Fitting a nanobody to the surface of a bacterial hydrolase

The surface covered by this nanobody was a helix and its neighbouring loops on an alpha/beta hydrolase fold domain-containing protein from the Terrabacteria group. It mixed exposed hydrophobic side chains with polar and charged ones. All structures and changes in binding described here were computed, not measured.

The target sequence: MRIDVRTDGGRPIYTITPTLSSPVGSVVYAHGGGWVNEIALQHWQLAAQIAAESATVVSLPISPLVPFGTAAEVTERVAALVVENRERYGPTCLAGDSAGGQIGLSTALALRDDGIALPVTVLISPAVDLSWSNPRIPEVQPTDPWLGVPGGQVLSDLWRGDRELTDPVVSPLFGDFAGLGPLTVLTGTRDVLNPDAHLLVAKARAAGVEVAFTEIAGQLHVYPLLPTREGARARRVIVAALREVVRRP

The starting nanobody: QLQLVESGGGLVQAGGSLRLSCTASGFTILMGWFRQGPGKEREFVASITWGGSFTNYADSVKGRFTISRDNAKNTLYLQMNSLKSEDTAVYYCAAEEPGFGLFLLFLGKWDYWGKGTRVTVSS

Folding the sequences together gives this model.
Amino acid sequence: MRIDVRTDGGRPIYTITPTLSSPVGSVVYAHGGGWVNEIALQHWQLAAQIAAESATVVSLPISPLVPFGTAAEVTERVAALVVENRERYGPTCLAGDSAGGQIGLSTALALRDDGIALPVTVLISPAVDLSWSNPRIPEVQPTDPWLGVPGGQVLSDLWRGDRELTDPVVSPLFGDFAGLGPLTVLTGTRDVLNPDAHLLVAKARAAGVEVAFTEIAGQLHVYPLLPTREGARARRVIVAALREVVRRP
Amino acid sequence: QLQLVESGGGLVQAGGSLRLSCTASGFTILMGWFRQGPGKEREFVASITWGGSFTNYADSVKGRFTISRDNAKNTLYLQMNSLKSEDTAVYYCAAEEPGFGLFLLFLGKWDYWGKGTRVTVSS
């Protein structure tokens, strides 16, 4: 496994290249952390597993954080990186967890507007509606030990910058999904973001988008990143989804 | 150290209006108003996020009070309309530095407080 770094617009982009196999495509991975936290060990571990097991070059853009970064700025930069990786490495997918799911889905929508449908976009416990208006959230909140609505609202209001919370670049759930490439969505049920994941899946399928949806009862926010048996199973689902689409002739 | 200075309090007739101001000495993310009436515990009145997209109000003031902020001036406002005698209190400006980690949780700790401004509503 080789890790390289370059600077783009004053921000690092890390690239993980598998050394035991010739890469057959690329993944751009948008890490989570509420738009406020730096990349964590769990993100590195998943990115390395994807690179090794799906035979892909994995790019990790280290996006600016609140209050210095915004949804519109970061979406534009990540979209450009996907286009560059498509030219350099062939078939290119997006993946992201939590806040990185917001970035990933908004970027996939922006690329669709430019006539680009990705082979797959993988969304792990994604944030997709930053208005926090889903009436099912209060039913879930008592069961979620990690995320709170008040904290999410504070971060959402910073991340939106000068855009409305309902702008698809901020809250991709409000976008038009016609012509979007396939989605793979994973969520646990003890997660305040779960109700919006259900709305996402229903809306995407109604627009004709192929959606693979994995929901595991009792699992927590971003359980696919956790060092548990259910996390390991979820990571195999993620790798399989990516591996399948980059190997297609 | 963040400092919060309230102003705008005073004596007003029931049914009247006042606007409170709070100037912060630095950057704040979450700001709010609390009040403490005679012989009562300090209670929440209203809060607002940095960009103003999310406001919250105590039930006793909904529809009568409006919280707002001007980030260019580092100033928080509370517009109080249709004032009642039970609104008589010392009003405090507060701010919170949220705790951030891998899993974000706001607990309402309210780390910074002003000295307060007195509002008296007479009948």

Numbering runs sequentially along each chain, not by an antibody scheme. A script chose the substitutions, and each design was compared with the parent sequence, the best one up to that point.

The first design changed the binder's threonine 49 to serine and phenylalanine 54 to tyrosine, and was predicted to bind far less tightly. In the nanobody's second binding loop, Thr49 had touched target Val154 and hydrogen-bonded to Asp157, while Phe54 had rested against target Ser131, Gln153, Asp157 and Leu165. The variant lost only a methyl group and gained a hydroxyl, yet it could not be placed reliably on the target.

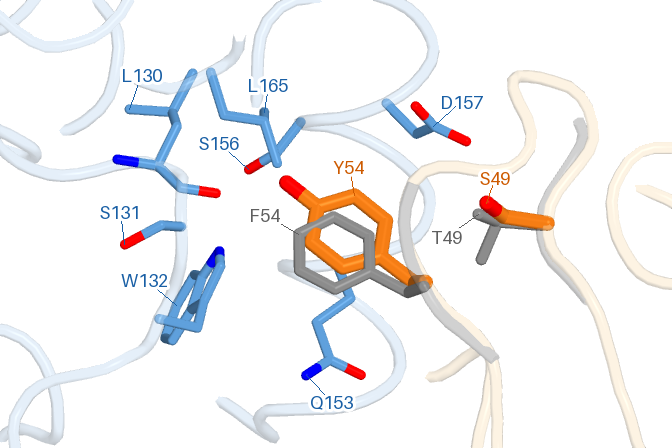
Ser49 and Tyr54 are overlaid on the parent's pose near target Ser131, Gln153 and Asp157, with old side chains gray, new ones orange and target residues blue. The close-ups each come from a single predicted structure, whose polar contacts are dashed; the description keeps to bonds found in a majority of the models.

Next came threonine 49 to glutamine with phenylalanine 54 to glutamate, and the computed verdict was strongly destabilizing for binding. No dependable structure emerged, but a carboxylate replacing the ring might have been repelled by target Asp157.

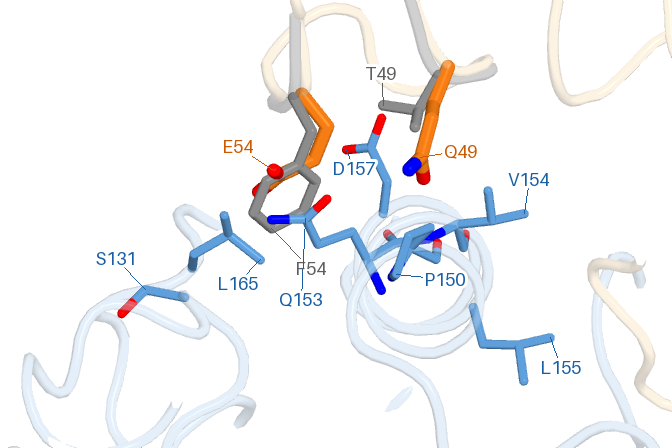
Gln49 and Glu54 are overlaid on the parent's pose beside target Gln153, Val154 and Asp157.

With phenylalanine 54 changed to lysine and phenylalanine 103 to valine, the nanobody was expected to bind much less readily. Phe103, in the third binding loop, had met target Trp146, His221 and Val222. Both substitutions removed aromatic surface, though the new contacts were uncertain.

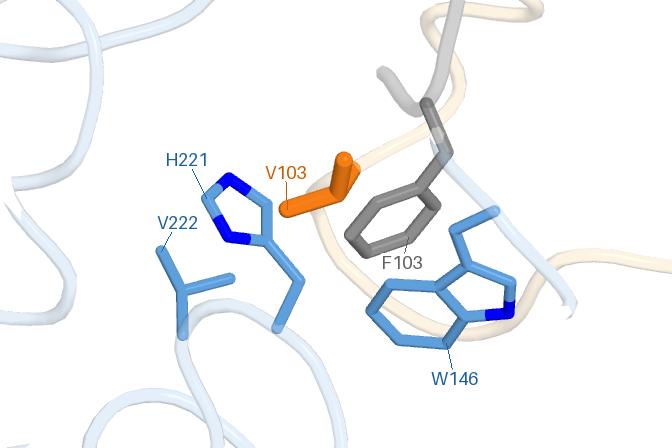
Phenylalanine 103 to valine is shown with target Trp146, His221 and Val222.

Changing phenylalanine 54 to tyrosine and phenylalanine 100 to lysine left predicted binding far weaker. Phe100 had lain against target Val36 and Leu155. Without a trustworthy pose, the loss could not be assigned to either substitution.

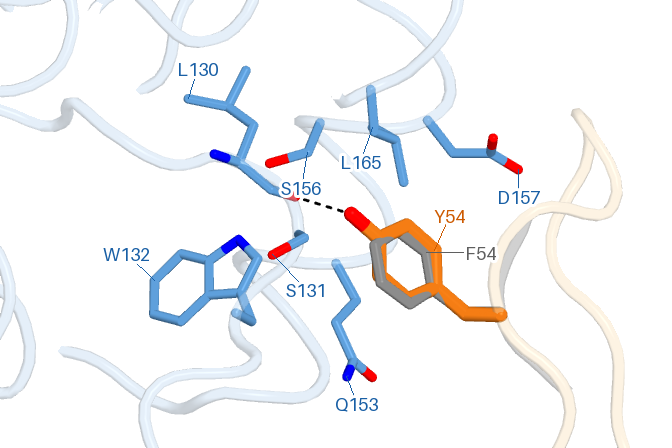
Phenylalanine 54 to tyrosine is shown among target Ser131, Trp132, Asp157 and Leu165.

Phenylalanine 54 to serine with phenylalanine 100 to isoleucine was modelled as severely destabilizing for binding. The complex was again unresolved. Isoleucine kept position 100 hydrophobic, but serine presumably could not replace the broad contact of the ring at 54.

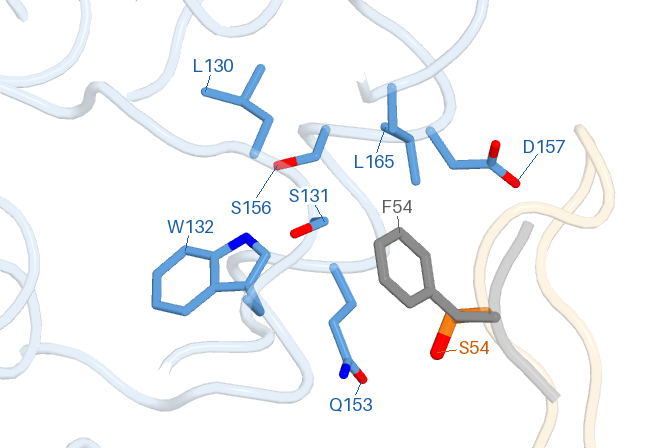
Ser54 is overlaid on the parent's pose near target Ser131, Gln153 and Leu165.

After glycine 51 to leucine and proline 98 to leucine, the nanobody was predicted to bind more readily. Gly51 had offered backbone hydrogen bonds to target Asp157 and Arg160; Leu51 kept the former and laid its side chain against both residues. Leu98 reached target Leu155, whereas proline had made no lasting contact.

Elsewhere, binder Leu102 gained a backbone hydrogen bond to target Asn37, while Phe100 and Leu104 left target Leu155 and Phe106 left target Val154. The added packing plausibly outweighed those losses, and this design became the parent sequence.

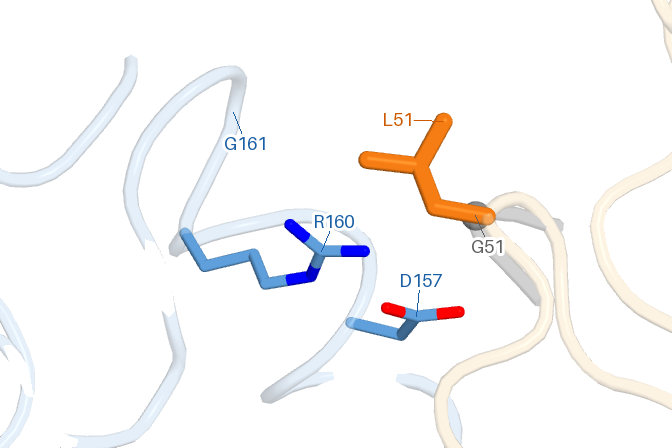
Glycine 51 to leucine is shown beside target Asp157, Arg160 and Gly161.

Leucine 51 to tyrosine and phenylalanine 54 to arginine made the modelled grip much looser. The parent's Phe54 had also been touching target Trp132. Arginine might seem a natural partner for nearby Asp157, but no convincing bound arrangement appeared.

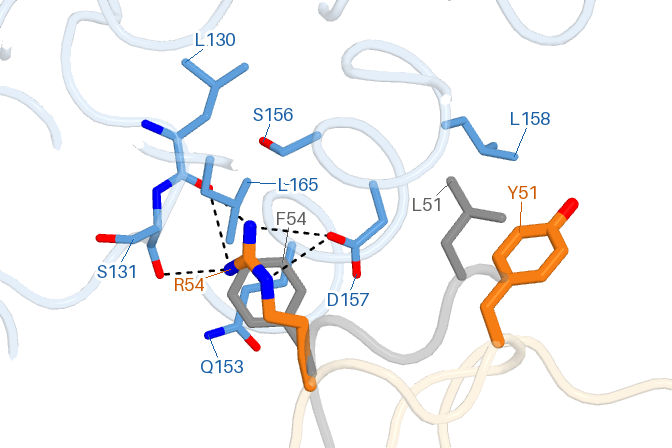
The substitutions to Tyr51 and Arg54 are shown with target Gln153, Asp157, Leu158 and Leu165.

For isoleucine 29 to phenylalanine with leucine 51 to serine, the predicted effect on binding was destabilizing. Phe29, in the first binding loop, touched target Val154 and Leu158 just as isoleucine had. Ser51 hydrogen-bonded to target Asp157 but gave up leucine's packing, and binder Gly52 and Ser53 lost their backbone bonds to that aspartate. New contacts, including a hydrogen bond from binder Asn56 to target Gln153, apparently did not compensate.

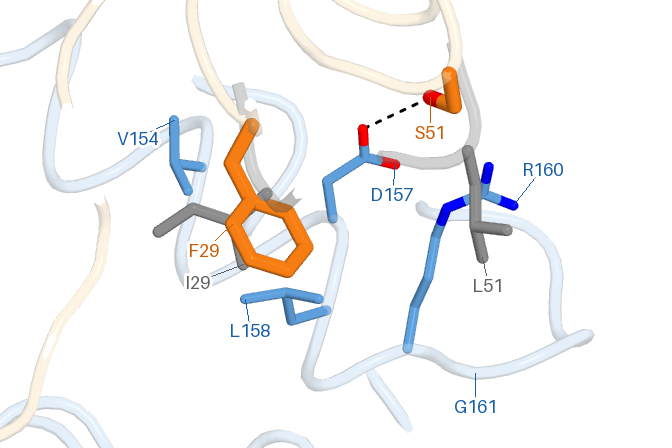
The substitutions to Phe29 and Ser51 are shown with target Val154, Asp157, Leu158 and Arg160.

Carrying phenylalanine 27 to arginine and leucine 102 to tyrosine, the next design was expected to bind more readily. Arg27 gave up phenylalanine's contact with target Pro67 and found no regular partner. Where Leu102 had made a backbone bond to target Asn37, Tyr102 leaned on target Ala40 and hydrogen-bonded to Gln42. A ring with a polar tip may have suited that mixed patch, although neither substitution was tested alone. Both were carried forward.

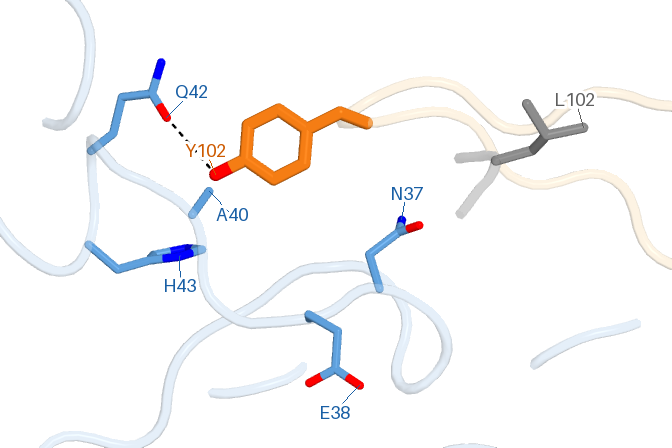
Leucine 102 to tyrosine is shown near target Asn37, Ala40 and Gln42, with the old binder laid onto the new pose.

Phenylalanine 54 to tyrosine together with glycine 101 to alanine left the nanobody binding far less tightly in the prediction. Gly101 had made a backbone hydrogen bond to target Asn37, and Phe54's target neighbours now included Ser156. The extra hydroxyl or methyl may have caused crowding, but there was no reliable structure to check.

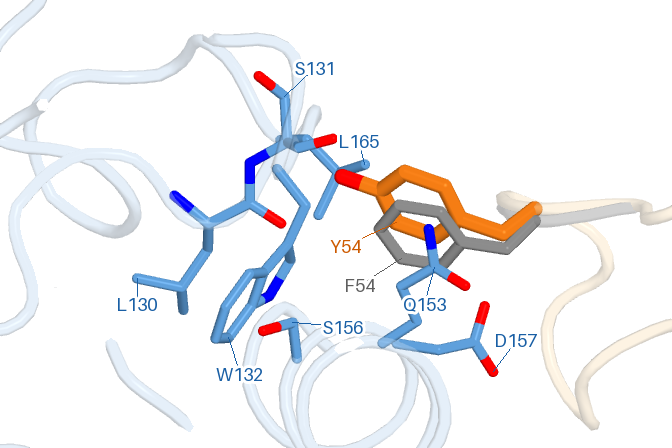
Tyr54 is overlaid on the parent's pose among target Trp132, Ser156 and Leu165.

Tryptophan 50 to tyrosine with phenylalanine 100 to lysine was computed to stabilize binding. Tyr50 preserved tryptophan's backbone bond to target Asp157 and its contact with Leu158. Lys100 abandoned target Val36 and only grazed Asn37. These contacts did not explain the gain, but the design became the parent sequence.

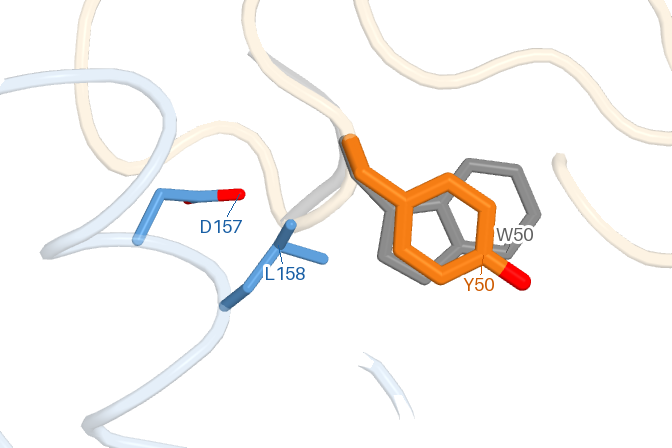
Tryptophan 50 to tyrosine is shown beside target Asp157 and Leu158.

With leucine 51 changed to tyrosine and phenylalanine 103 to leucine, the nanobody was predicted to bind about as before. Tyr51 retained the parent's backbone bonds to target Asp157 and Arg160 and still lay against Asp157, trading packing with Arg160 and Gly161 for Leu158. Phe103 had by now only brushed target Asn37, and Leu103 met Gly33 instead. The parent sequence stayed.

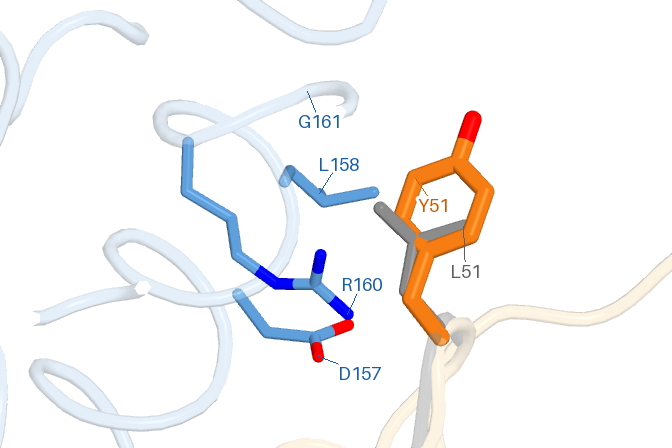
Leucine 51 to tyrosine is shown with target Asp157, Leu158, Arg160 and Gly161.

Leucine 51 to serine and tyrosine 102 to phenylalanine gave much weaker predicted binding. Ser51 hydrogen-bonded to target Asp157 and Arg160 but lost leucine's packing. Phe102 rested on target Ala40 and Gln42, without the backbone bond to Asn37 that Tyr102 made in this parent. Binder Ile29, Thr49 and Tyr50 also lost contacts with the helix, suggesting a poorer fit there despite gains at Asn56 and Phe106.

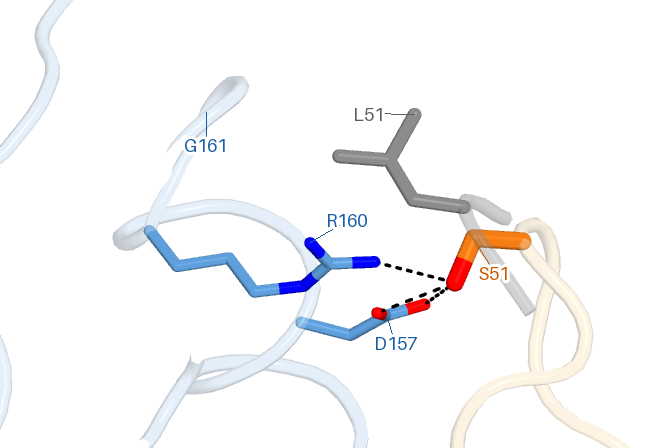
Leucine 51 to serine is shown beside target Asp157, Arg160 and Gly161.

The computed verdict on leucine 51 to histidine with leucine 98 to valine was roughly neutral for binding. His51 kept the backbone bonds and stayed against target Asp157, which may have been enough. Leu98 had been nestled against target Val36 and Val66, whereas the shorter valine only skimmed Val36, Val154 and Leu155. Neither substitution was kept.

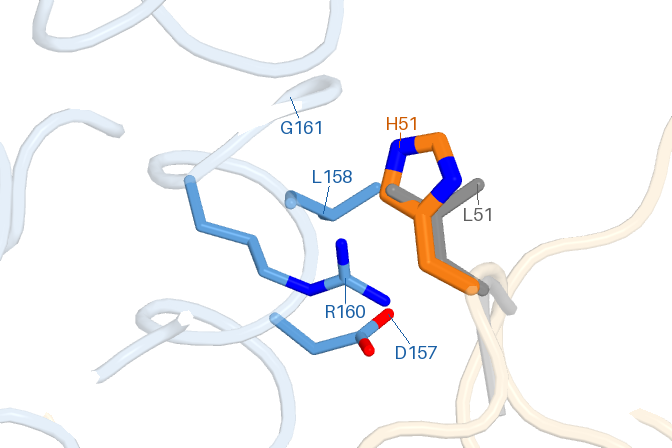
Leucine 51 to histidine is shown near target Asp157, Leu158 and Arg160.

Given phenylalanine 54 to arginine and leucine 104 to glutamine, the nanobody was expected to bind far less readily. Phe54 had bridged the target's helix and loops, and Leu104 had touched target Leu155. Polar replacements probably sacrificed that hydrophobic contact, though the variant's placement was too uncertain to tell.

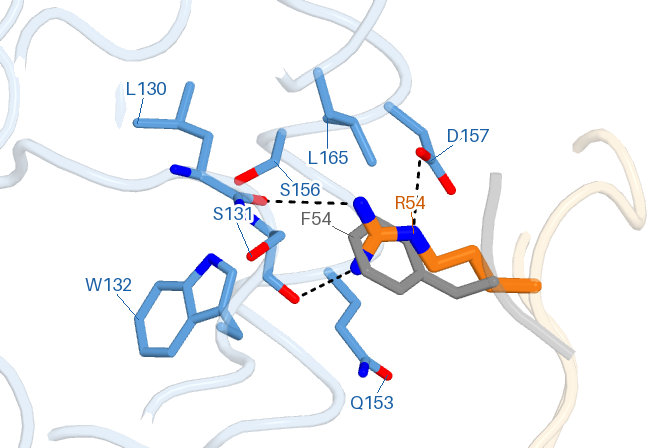
Phenylalanine 54 to arginine is shown among target Ser131, Trp132, Asp157 and Leu165.

The best design overall was the eleventh, which had accumulated Arg27, Tyr50, Leu51, Leu98, Lys100 and Tyr102. It was predicted to bind far better than the starting nanobody, with a confidently modelled interface.

Its sequence: QLQLVESGGGLVQAGGSLRLSCTASGRTILMGWFRQGPGKEREFVASITYLGSFTNYADSVKGRFTISRDNAKNTLYLQMNSLKSEDTAVYYCAAEELGKGYFLLFLGKWDYWGKGTRVTVSS

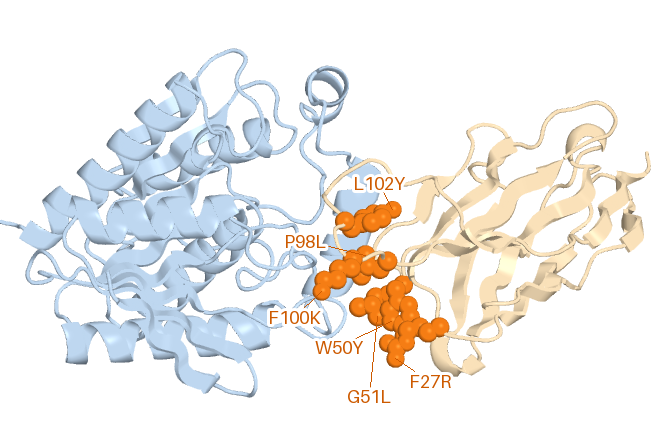
The final complex is shown with the target pale blue, the binder pale orange and side chains that differ from the start as orange spheres.

The predictions favored a binder whose residues 49 to 53 wrapped target Asp157 in hydrogen bonds, many through the backbone, with Leu51 and Ser53 also engaging Arg160. Position 51 seemed to need enough bulk to lie against the helix: leucine served, tyrosine and histidine could be tolerated, and both serine designs fared worse. Around this core, binder Ile29, Leu30, Tyr50, Leu104 and Leu107 covered the helix's hydrophobic residues, Leu98 and Leu105 met neighbouring loops, and Gly101 and Tyr102 made backbone bonds to target Asn37. Positive charges were accommodated at 27 and 100, where little contact remained.

Above all, the predictions favored phenylalanine at binder position 54. Every replacement came with a second substitution, so its role was inferred, but every such design fared far worse, even with tyrosine. The changes to avoid were replacing that ring and trading the packing at 51 for a small polar side chain.